# Substitutions in a minibinder against a Streptomyces PKD domain-containing protein

Target, a Streptomyces PKD domain-containing protein or one domain of it: MCAGRPAAPRARSALHAPARSAAATDPSSRALLNVPTEAQTGGPVRLSATVDGEQPPGGYRYRRHFGDGTQLETSEATTTHVFDREGPCLPRLVMTGQDGRQVLTEAAEAVTVD

Starting minibinder, 70 residues: MKKKIKKYGDNKVLEIEFSDGKAKARLLELDENGKPIPGSNNSIGAVDEEESDSFIKALEKAAEEFFKNQ

Backbone model:
């Protein structure tokens, strides 16, 4: 069950609603999500983020919401994920610098999982 | 509806679509007939991003890095 799917909305957190189109309002940085348009259940796919603009000292932590109700925090801009349920999954990303600065972004298109 | 195409080698393309003041992009790999290979396409960018020179430059930089590292 992807978090963007209507059948399982139990993952109702404030992270799902705000700031979905507020990415890059800070002229010093913006995030671009690079995600597949399609995926197969059980098949690993690569998701990555590109930061345009100034980086805070120490870089960012990446908190990824894959849109299937799961999340992962990483120190690298690229990760591999396996979607286990069919349907559209819309990835979101929160990047947090050591100074507490946050950049929130949402993928331009959902991943269609078959 | 308007599109901009940037090539990164023989079969790799950044496609930017402009609509309603917004820009939306995909990274495509093409087969020998010039058609997108099914299952090899990515979206790149962010939802509802406005068309601007700085965003287009960011897309082009990201595409270059993505295709260089394949």
């Amino acid at each position: 069950m992807c978090a963007g799917r209507p059948a399982a909305p139990r993952a109702r957190s404030a992270l799902h609603a705000p700031a979905r189109s507020a990415a890059a309002t800070d002229p010093s940085s913006r995030a671009l999500l690079n995600v597949p348009t399609e995926a197969q259940t059980g098949g690993p796919v690569r998701l990555s983020a590109t930061v345009d603009g100034e980086q805070p000292p120490g870089g960012y932590r990446y908190r990824r919401h894959f849109g299937d109700g799961t999340q992962l925090e990483t120190s690298e801009a690229t990760t591999t994920h396996v979607f286990d349920r069919e349907g559209p999954c819309l990835p979101r990303l929160v990047m947090t610098g050591q100074d507490g600065r946050q950049v929130l972004t949402e993928a331009a298109e959902a991943v269609t999982v078959d | 509806m308007k599109k901009k195409i940037k090539k990164y080698g023989d079969n790799k393309v950044l496609e930017i679509e402009f609509s309603d003041g917004k820009a939306k992009a995909r990274l495509l790999e093409l087969d020998e007939n010039g058609k997108p290979i099914p299952g090899s396409n990515n979206s790149i960018g962010a939802v509802d991003e406005e068309e601007s020179d700085s965003f287009i430059k960011a897309l082009e930089k990201a595409a270059e890095e993505f295709f260089k590292n394949q």

The site comprises the target's strand from Arg30 to Pro36, the adjoining Thr37, a patch around Thr50 and Asp52, and the stretch from Thr105 to Glu109. Binder residues 41 to 47 form backbone hydrogen bonds here, while a binder helix covers target Arg30, Leu32 and Asn34. All structures and binding effects below are computed, and none is measured.

Substituted residues always belong to the binder, and their contact partners to the target.

## 1. V47P/F55H

Problem: Val47 shares a backbone hydrogen bond with target Glu106, and Phe55 rests against Arg30 and Leu32. What do proline and histidine do here?

Solution: The candidate comes out far behind the starting design in the prediction. Pro47 still touches Glu106 but loses the bond, and His55 only grazes its partners. Proline's missing amide hydrogen and histidine's smaller, more polar ring could each be responsible.

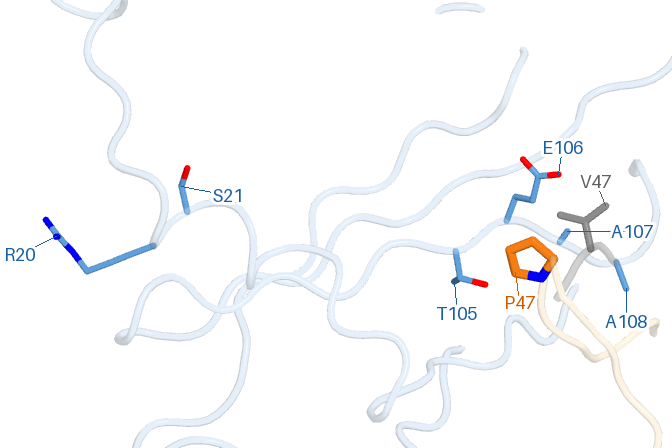
V47P near target Thr105 to Ala108, with the old side chain gray, the new one orange and target residues blue. Dashes in these pictures mark polar contacts in a single prediction; the text counts only contacts that most of the models share.

## 2. I44Q/A46V

Problem: Strand residue Ile44 lies against target Leu32 and Asn34, while loop residue Ala46 brushes Ala31 and Thr105 to Ala108. How do glutamine and valine compare?

Solution: Predicted affinity is much lower, and the binder cannot be placed reliably. A polar amide may suit Leu32 poorly, though valine's share is unknown.

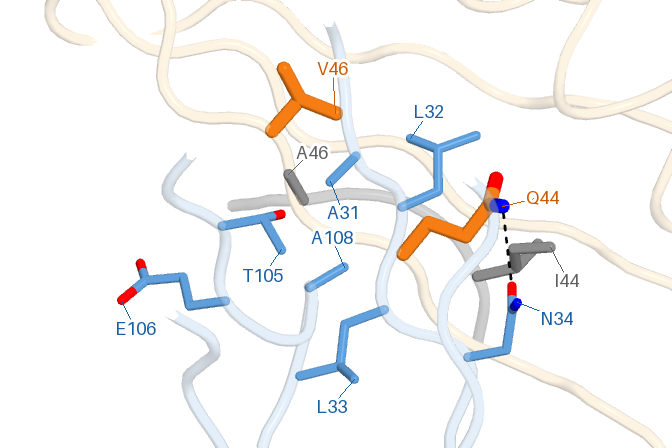
I44Q/A46V with target Ala31, Leu32, Asn34 and Glu106.

## 3. N41T/S43A/V47I/F66V

Problem: Asn41, Ser43 and Val47 bond through their backbones to target Thr37, Val35 and Glu106, respectively. Ser43 also touches Glu109, and Phe66 meets Asn34. What follows from changing all four?

Solution: The set is computed to be favorable and becomes the running best. These contacts survive, and Ile47 also reaches Ala108. Extra nonpolar contact may help, but no single substitution can take the credit.

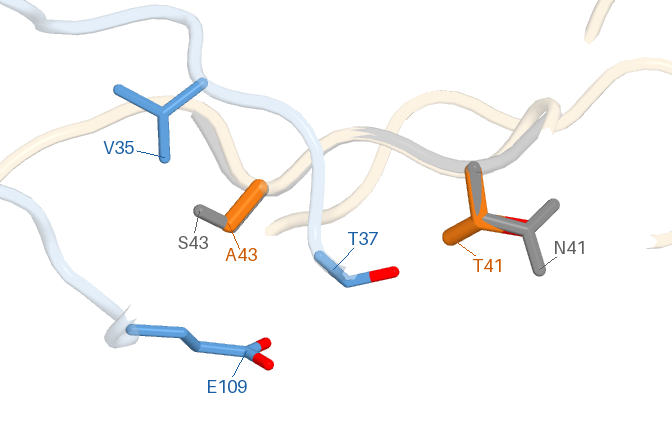
S43A and N41T beside target Val35, Thr37 and Glu109.

## 4. N42Y/A46I

Problem: Asn42 hydrogen-bonds to target Asn34 and touches Val35 and Pro36, while Ala46 makes only glancing contact. What happens when both grow?

Solution: This candidate comes out behind in the prediction. Tyr42 reaches the backbone of target Arg46 but gives up the Asn34 bond. Ile46 meets Ala108, which binder Ile47 leaves. The lost pairing of amides may outweigh the gains.

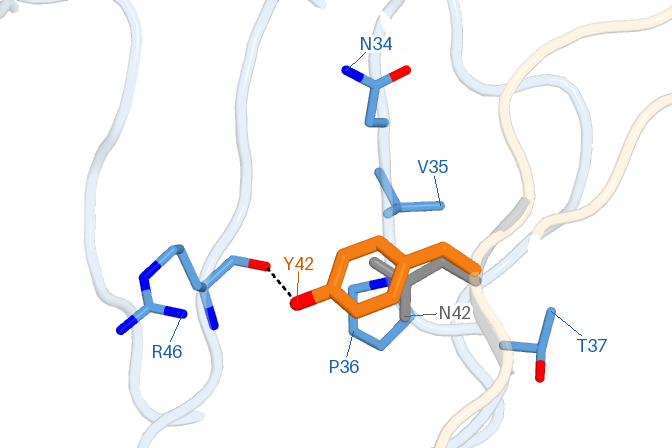
N42Y among target Asn34, Val35, Pro36 and Arg46.

## 5. K24G/L27Y/A46S/L59I

Problem: Lys24 skims target Ala108 and Glu109, Leu27 skims Asn34, Ala46 sits loosely near Glu106, and Leu59 presses on Leu32. How does this combination fare?

Solution: It is predicted to be very harmful. Ser46 bonds to the Glu106 backbone and Ile59 keeps Leu32, but Gly24 and Tyr27 make no lasting contact, and binder Ile47 leaves Ala108. Flexible glycine might weaken the binder's strand, though the contacts cannot establish that.

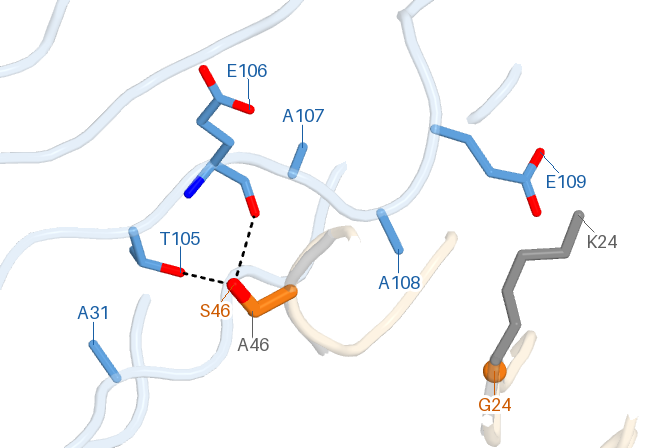
A46S and K24G near target Glu106, Ala108 and Glu109.

## 6. I44L/A46I

Problem: In the running best, Ile44 touches target Asn34, and Ala46 brushes Ala31 and Thr105 to Ala108. What do leucine and isoleucine bring?

Solution: Predicted affinity is higher, and this pair is carried forward into the new running best. Leu44 keeps Asn34, while Ile46 settles against Arg30, Ala31 and Leu32. Binder Ser54 gains a backbone bond to Arg30 and Glu65 bonds to Thr50, although Ile47 leaves Ala108. Ile46 plausibly fills spare room, but it sits differently in candidate 4, so its value may depend on its neighbors.

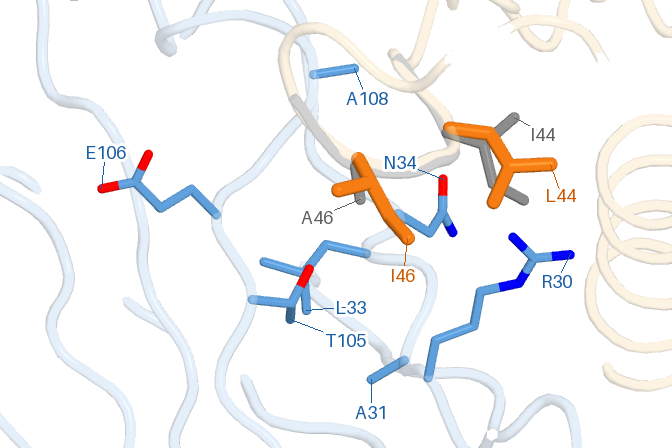
A46I/I44L with target Arg30, Ala31, Leu33 and Asn34.

## 7. A43L/S54T

Problem: Ala43 pairs with the backbone of target Val35 and touches Glu109, and Ser54 hydrogen-bonds to Arg30. What is the effect of larger side chains?

Solution: The pair is computed to be strongly unfavorable, with no dependable binding arrangement. Leucine may crowd the paired strands, or threonine may disturb the helix.

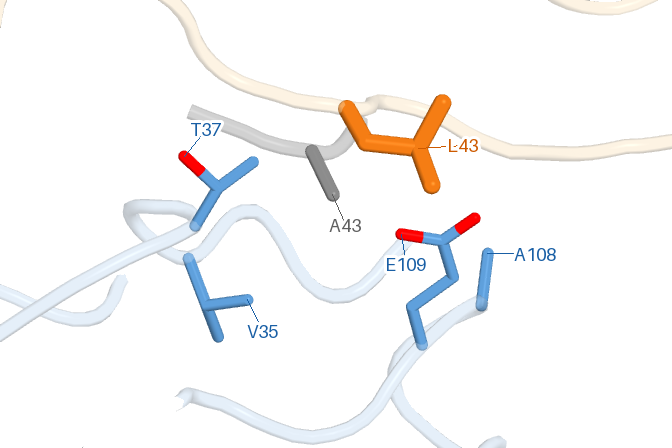
A43L beside target Val35, Thr37, Ala108 and Glu109.

## 8. G45M/I46N

Problem: Gly45 bonds to the backbone of target Leu33, and Ile46 covers Arg30, Ala31 and Leu32. Where do methionine and asparagine leave the design?

Solution: They leave it far behind in the prediction, its placement uncertain. There may be no room for a side chain at 45, and asparagine offers less nonpolar surface at 46.

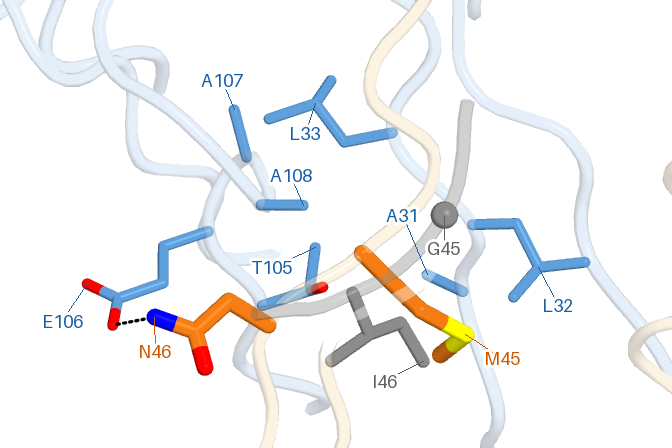
G45M/I46N between target Ala31 to Leu33 and Thr105 to Ala108.

## 9. P38K/F55I

Problem: Loop residue Pro38 has no lasting partner, while Phe55 lies against target Arg30 and Leu32. What do lysine and isoleucine change?

Solution: Predicted affinity is far lower. Lys38 forms a salt bridge with target Glu38, but Ile55 loses Leu32 and scarcely reaches Arg30. Backbone bonds from binder Ile47 to Glu106 and Ser54 to Arg30 also disappear. The aromatic ring may brace this end of the interface.

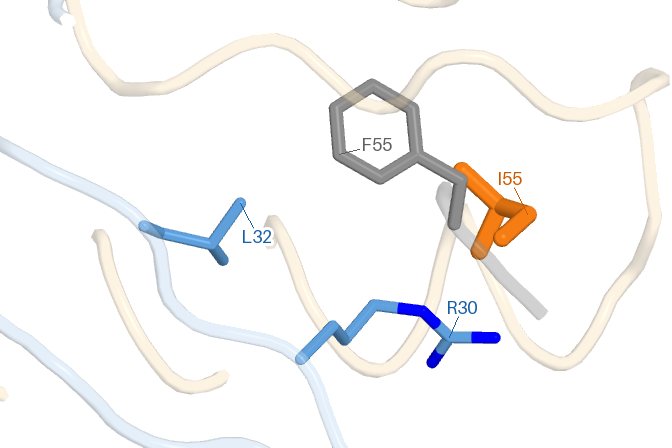
F55I beside target Arg30 and Leu32.

## 10. F55V/A58F

Problem: Phe55 and Ala58 both touch target Leu32, with Phe55 also meeting Arg30 and Ala58 meeting Asp52. What if the ring moves a turn along the helix?

Solution: The move is predicted to be harmful. Val55 only grazes Arg30, while Phe58 spreads across Arg30 to Leu32 and Thr50 to Asp52. Binder Asn42 and Gly45 lose their bonds to Asn34 and Leu33, suggesting that the ring wedges the strands apart.

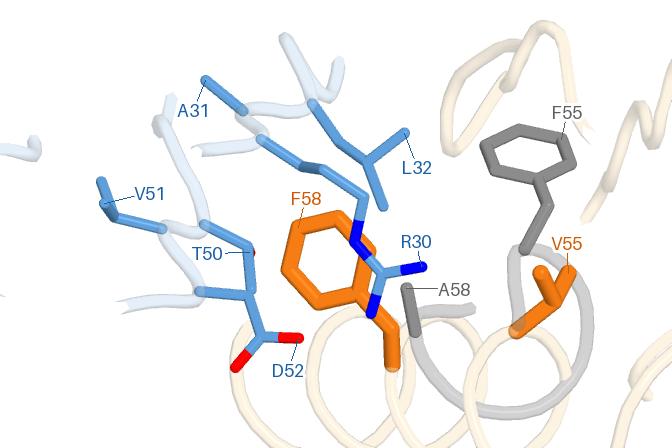
A58F/F55V with target Arg30, Leu32, Thr50 and Asp52.

## 11. A43V/I46L

Problem: Ala43 contacts target Val35 and Glu109, and Ile46 rests on Arg30, Ala31 and Leu32. How do two other aliphatic residues compare?

Solution: The prediction puts this candidate far behind. Val43 keeps alanine's contacts, but Leu46 touches the target only lightly, and binder Ser54 loses its backbone bond to Arg30. Branching at 46 may matter, although valine could also strain the fit.

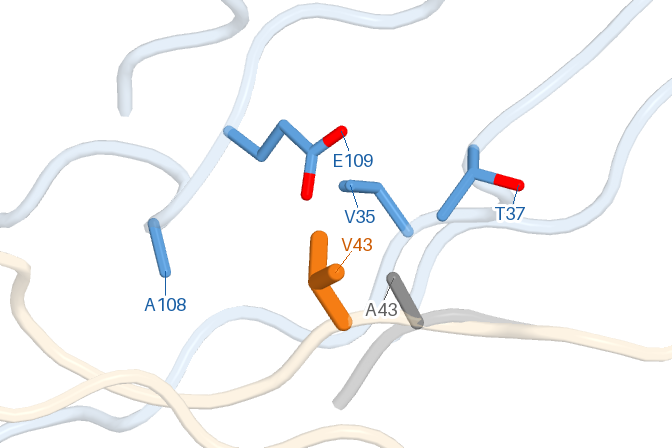
A43V near target Val35, Thr37, Ala108 and Glu109.

## 12. K24D/A58E

Problem: Lys24 lies against target Glu109, and Ala58 against Leu32 and Asp52. What do acidic residues do here?

Solution: They are computed to be highly unfavorable, and no reliable complex emerges. Each puts a negative charge beside a target carboxylate, so repulsion is a likely cause.

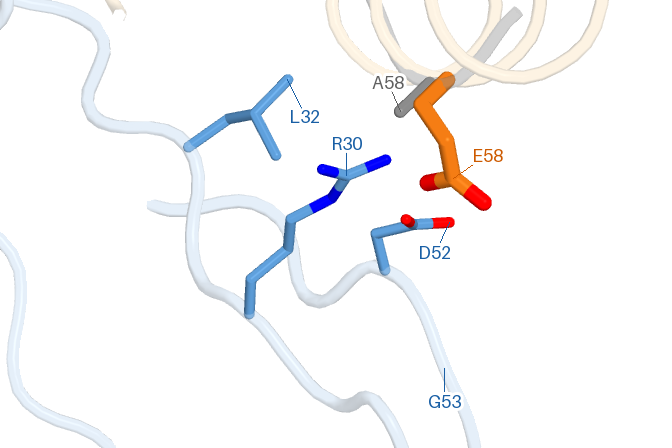
A58E, laid onto the earlier design's pose, near target Arg30, Leu32 and Asp52.

## 13. A43S/G45I/E49N/A58V

Problem: Ala43 and Gly45 pair with the backbones of target Val35 and Leu33, Glu49 forms a salt bridge with Arg30, and Ala58 touches Leu32 and Asp52. What results from replacing them together?

Solution: Predicted affinity is much lower, and the binder's position is unresolved. The starting design accommodates Ser43, so bulk at 45 or 58, or the missing charge at 49, seems likelier to blame.

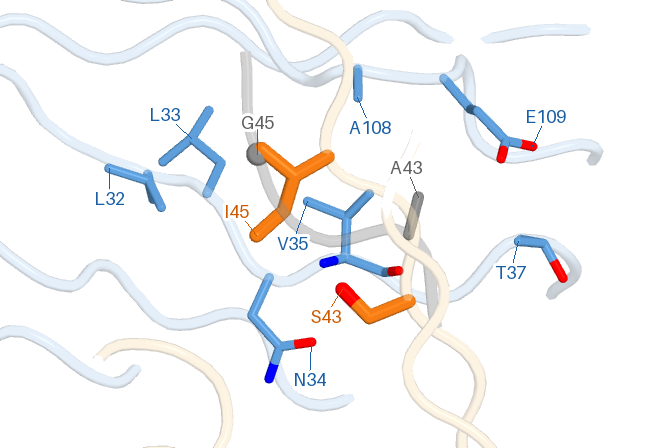
A43S and G45I, laid onto the earlier design's pose, along target Leu32 to Val35.

## 14. F55R/V66F

Problem: Phe55 covers target Arg30 and Leu32, and Val66 touches Asn34. How does the design respond to arginine and the original phenylalanine?

Solution: The pair is predicted to be severely harmful. Arg55 forms a salt bridge with Asp52 but sits close to the like-charged Arg30, and Phe66 only skims Asn34. Binder Gly45 loses its Leu33 bond, and Ile46 leaves Arg30 and Ala31. Losing the ring at 55 may again unsettle the site, here compounded by repulsion.

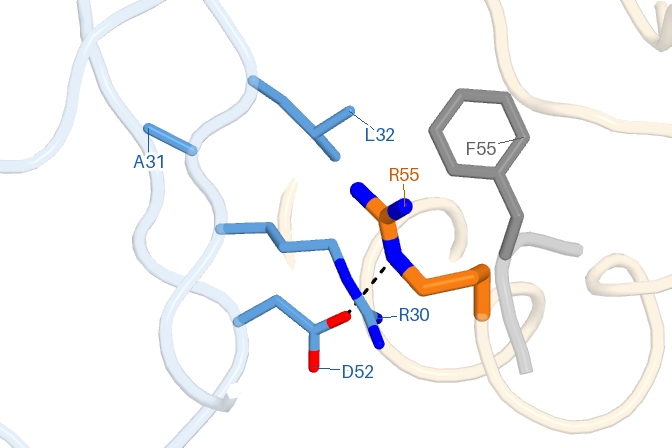
F55R among target Arg30, Leu32 and Asp52.

## 15. I47V/V66H

Problem: Ile47 touches target Glu106 and bonds to its backbone, while Val66 meets Asn34. What do valine and histidine do?

Solution: They are predicted to be harmless but bring no clear gain, so the running best stands. Val47 keeps the Glu106 contacts and His66 hydrogen-bonds to Asn34, while binder Asn42 fits less closely and Ser54 loses its backbone bond to Arg30. Gains and losses may cancel.

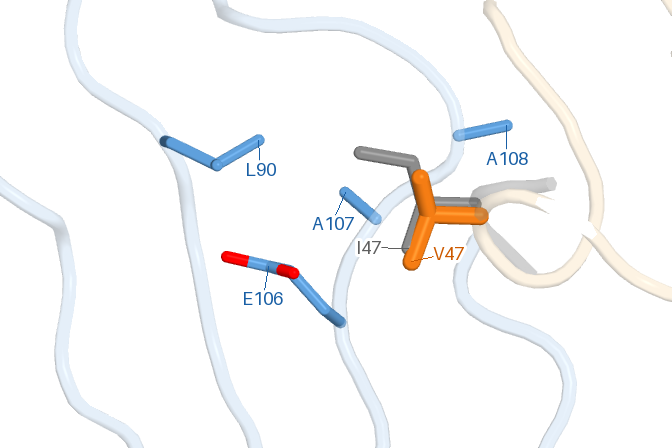
I47V near target Leu90, Glu106, Ala107 and Ala108.

## 16. T41S/I47V

Problem: Thr41 bonds through its backbone to target Thr37, and Ile47 does so to Glu106. What happens when each loses a methyl group?

Solution: The candidate comes out far behind in the prediction. Ser41 adds a hydrogen bond to Thr37, yet Val47 loses hold of the target. Valine is tolerated in candidate 15, which casts suspicion on Ser41 or the combination, but the contacts do not explain the distant effect.

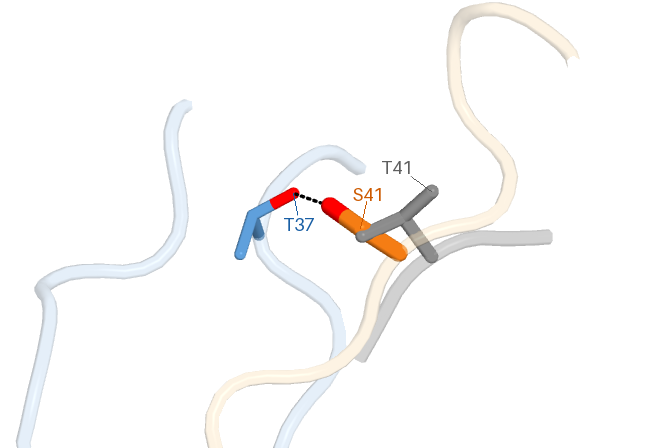
T41S beside target Thr37.

## What this target wants from a binder

The overall best is candidate 6, which carries N41T/S43A/I44L/A46I/V47I/F66V and comes out ahead of the start, with a confidently predicted interface.

Final sequence: MKKKIKKYGDNKVLEIEFSDGKAKARLLELDENGKPIPGSTNALGIIDEEESDSFIKALEKAAEEVFKNQ

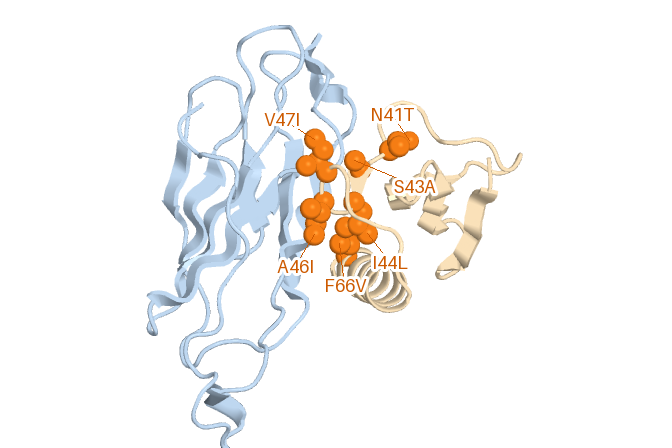
The final complex, with the target pale blue, the binder pale orange and side chains that differ from the start as orange spheres.

The predictions favor intact backbone pairing from binder positions 41, 43, 45 and 47 to target Thr37, Val35, Leu33 and Glu106. Along this segment they prefer Thr41, an Asn42 that bonds to target Asn34, small Ala43 and Gly45, nonpolar Leu44 with Ile46, and isoleucine or sometimes valine at 47.

On the helix, they favor aromatic Phe55 over target Arg30 and Leu32, with small Ala58 and aliphatic Leu59 alongside. Binder Glu49 and Ser54 supply polar partners for target Arg30, and binder Lys24 and Arg26 complement target Glu109. Position 66 appears more forgiving.

Because every candidate changes several residues, these preferences are inferences. The predictions argue against bulk at 43, 45 and 58, proline at 47, losing the ring at 55, like charges facing each other, and new side-chain contacts gained at the expense of backbone pairing.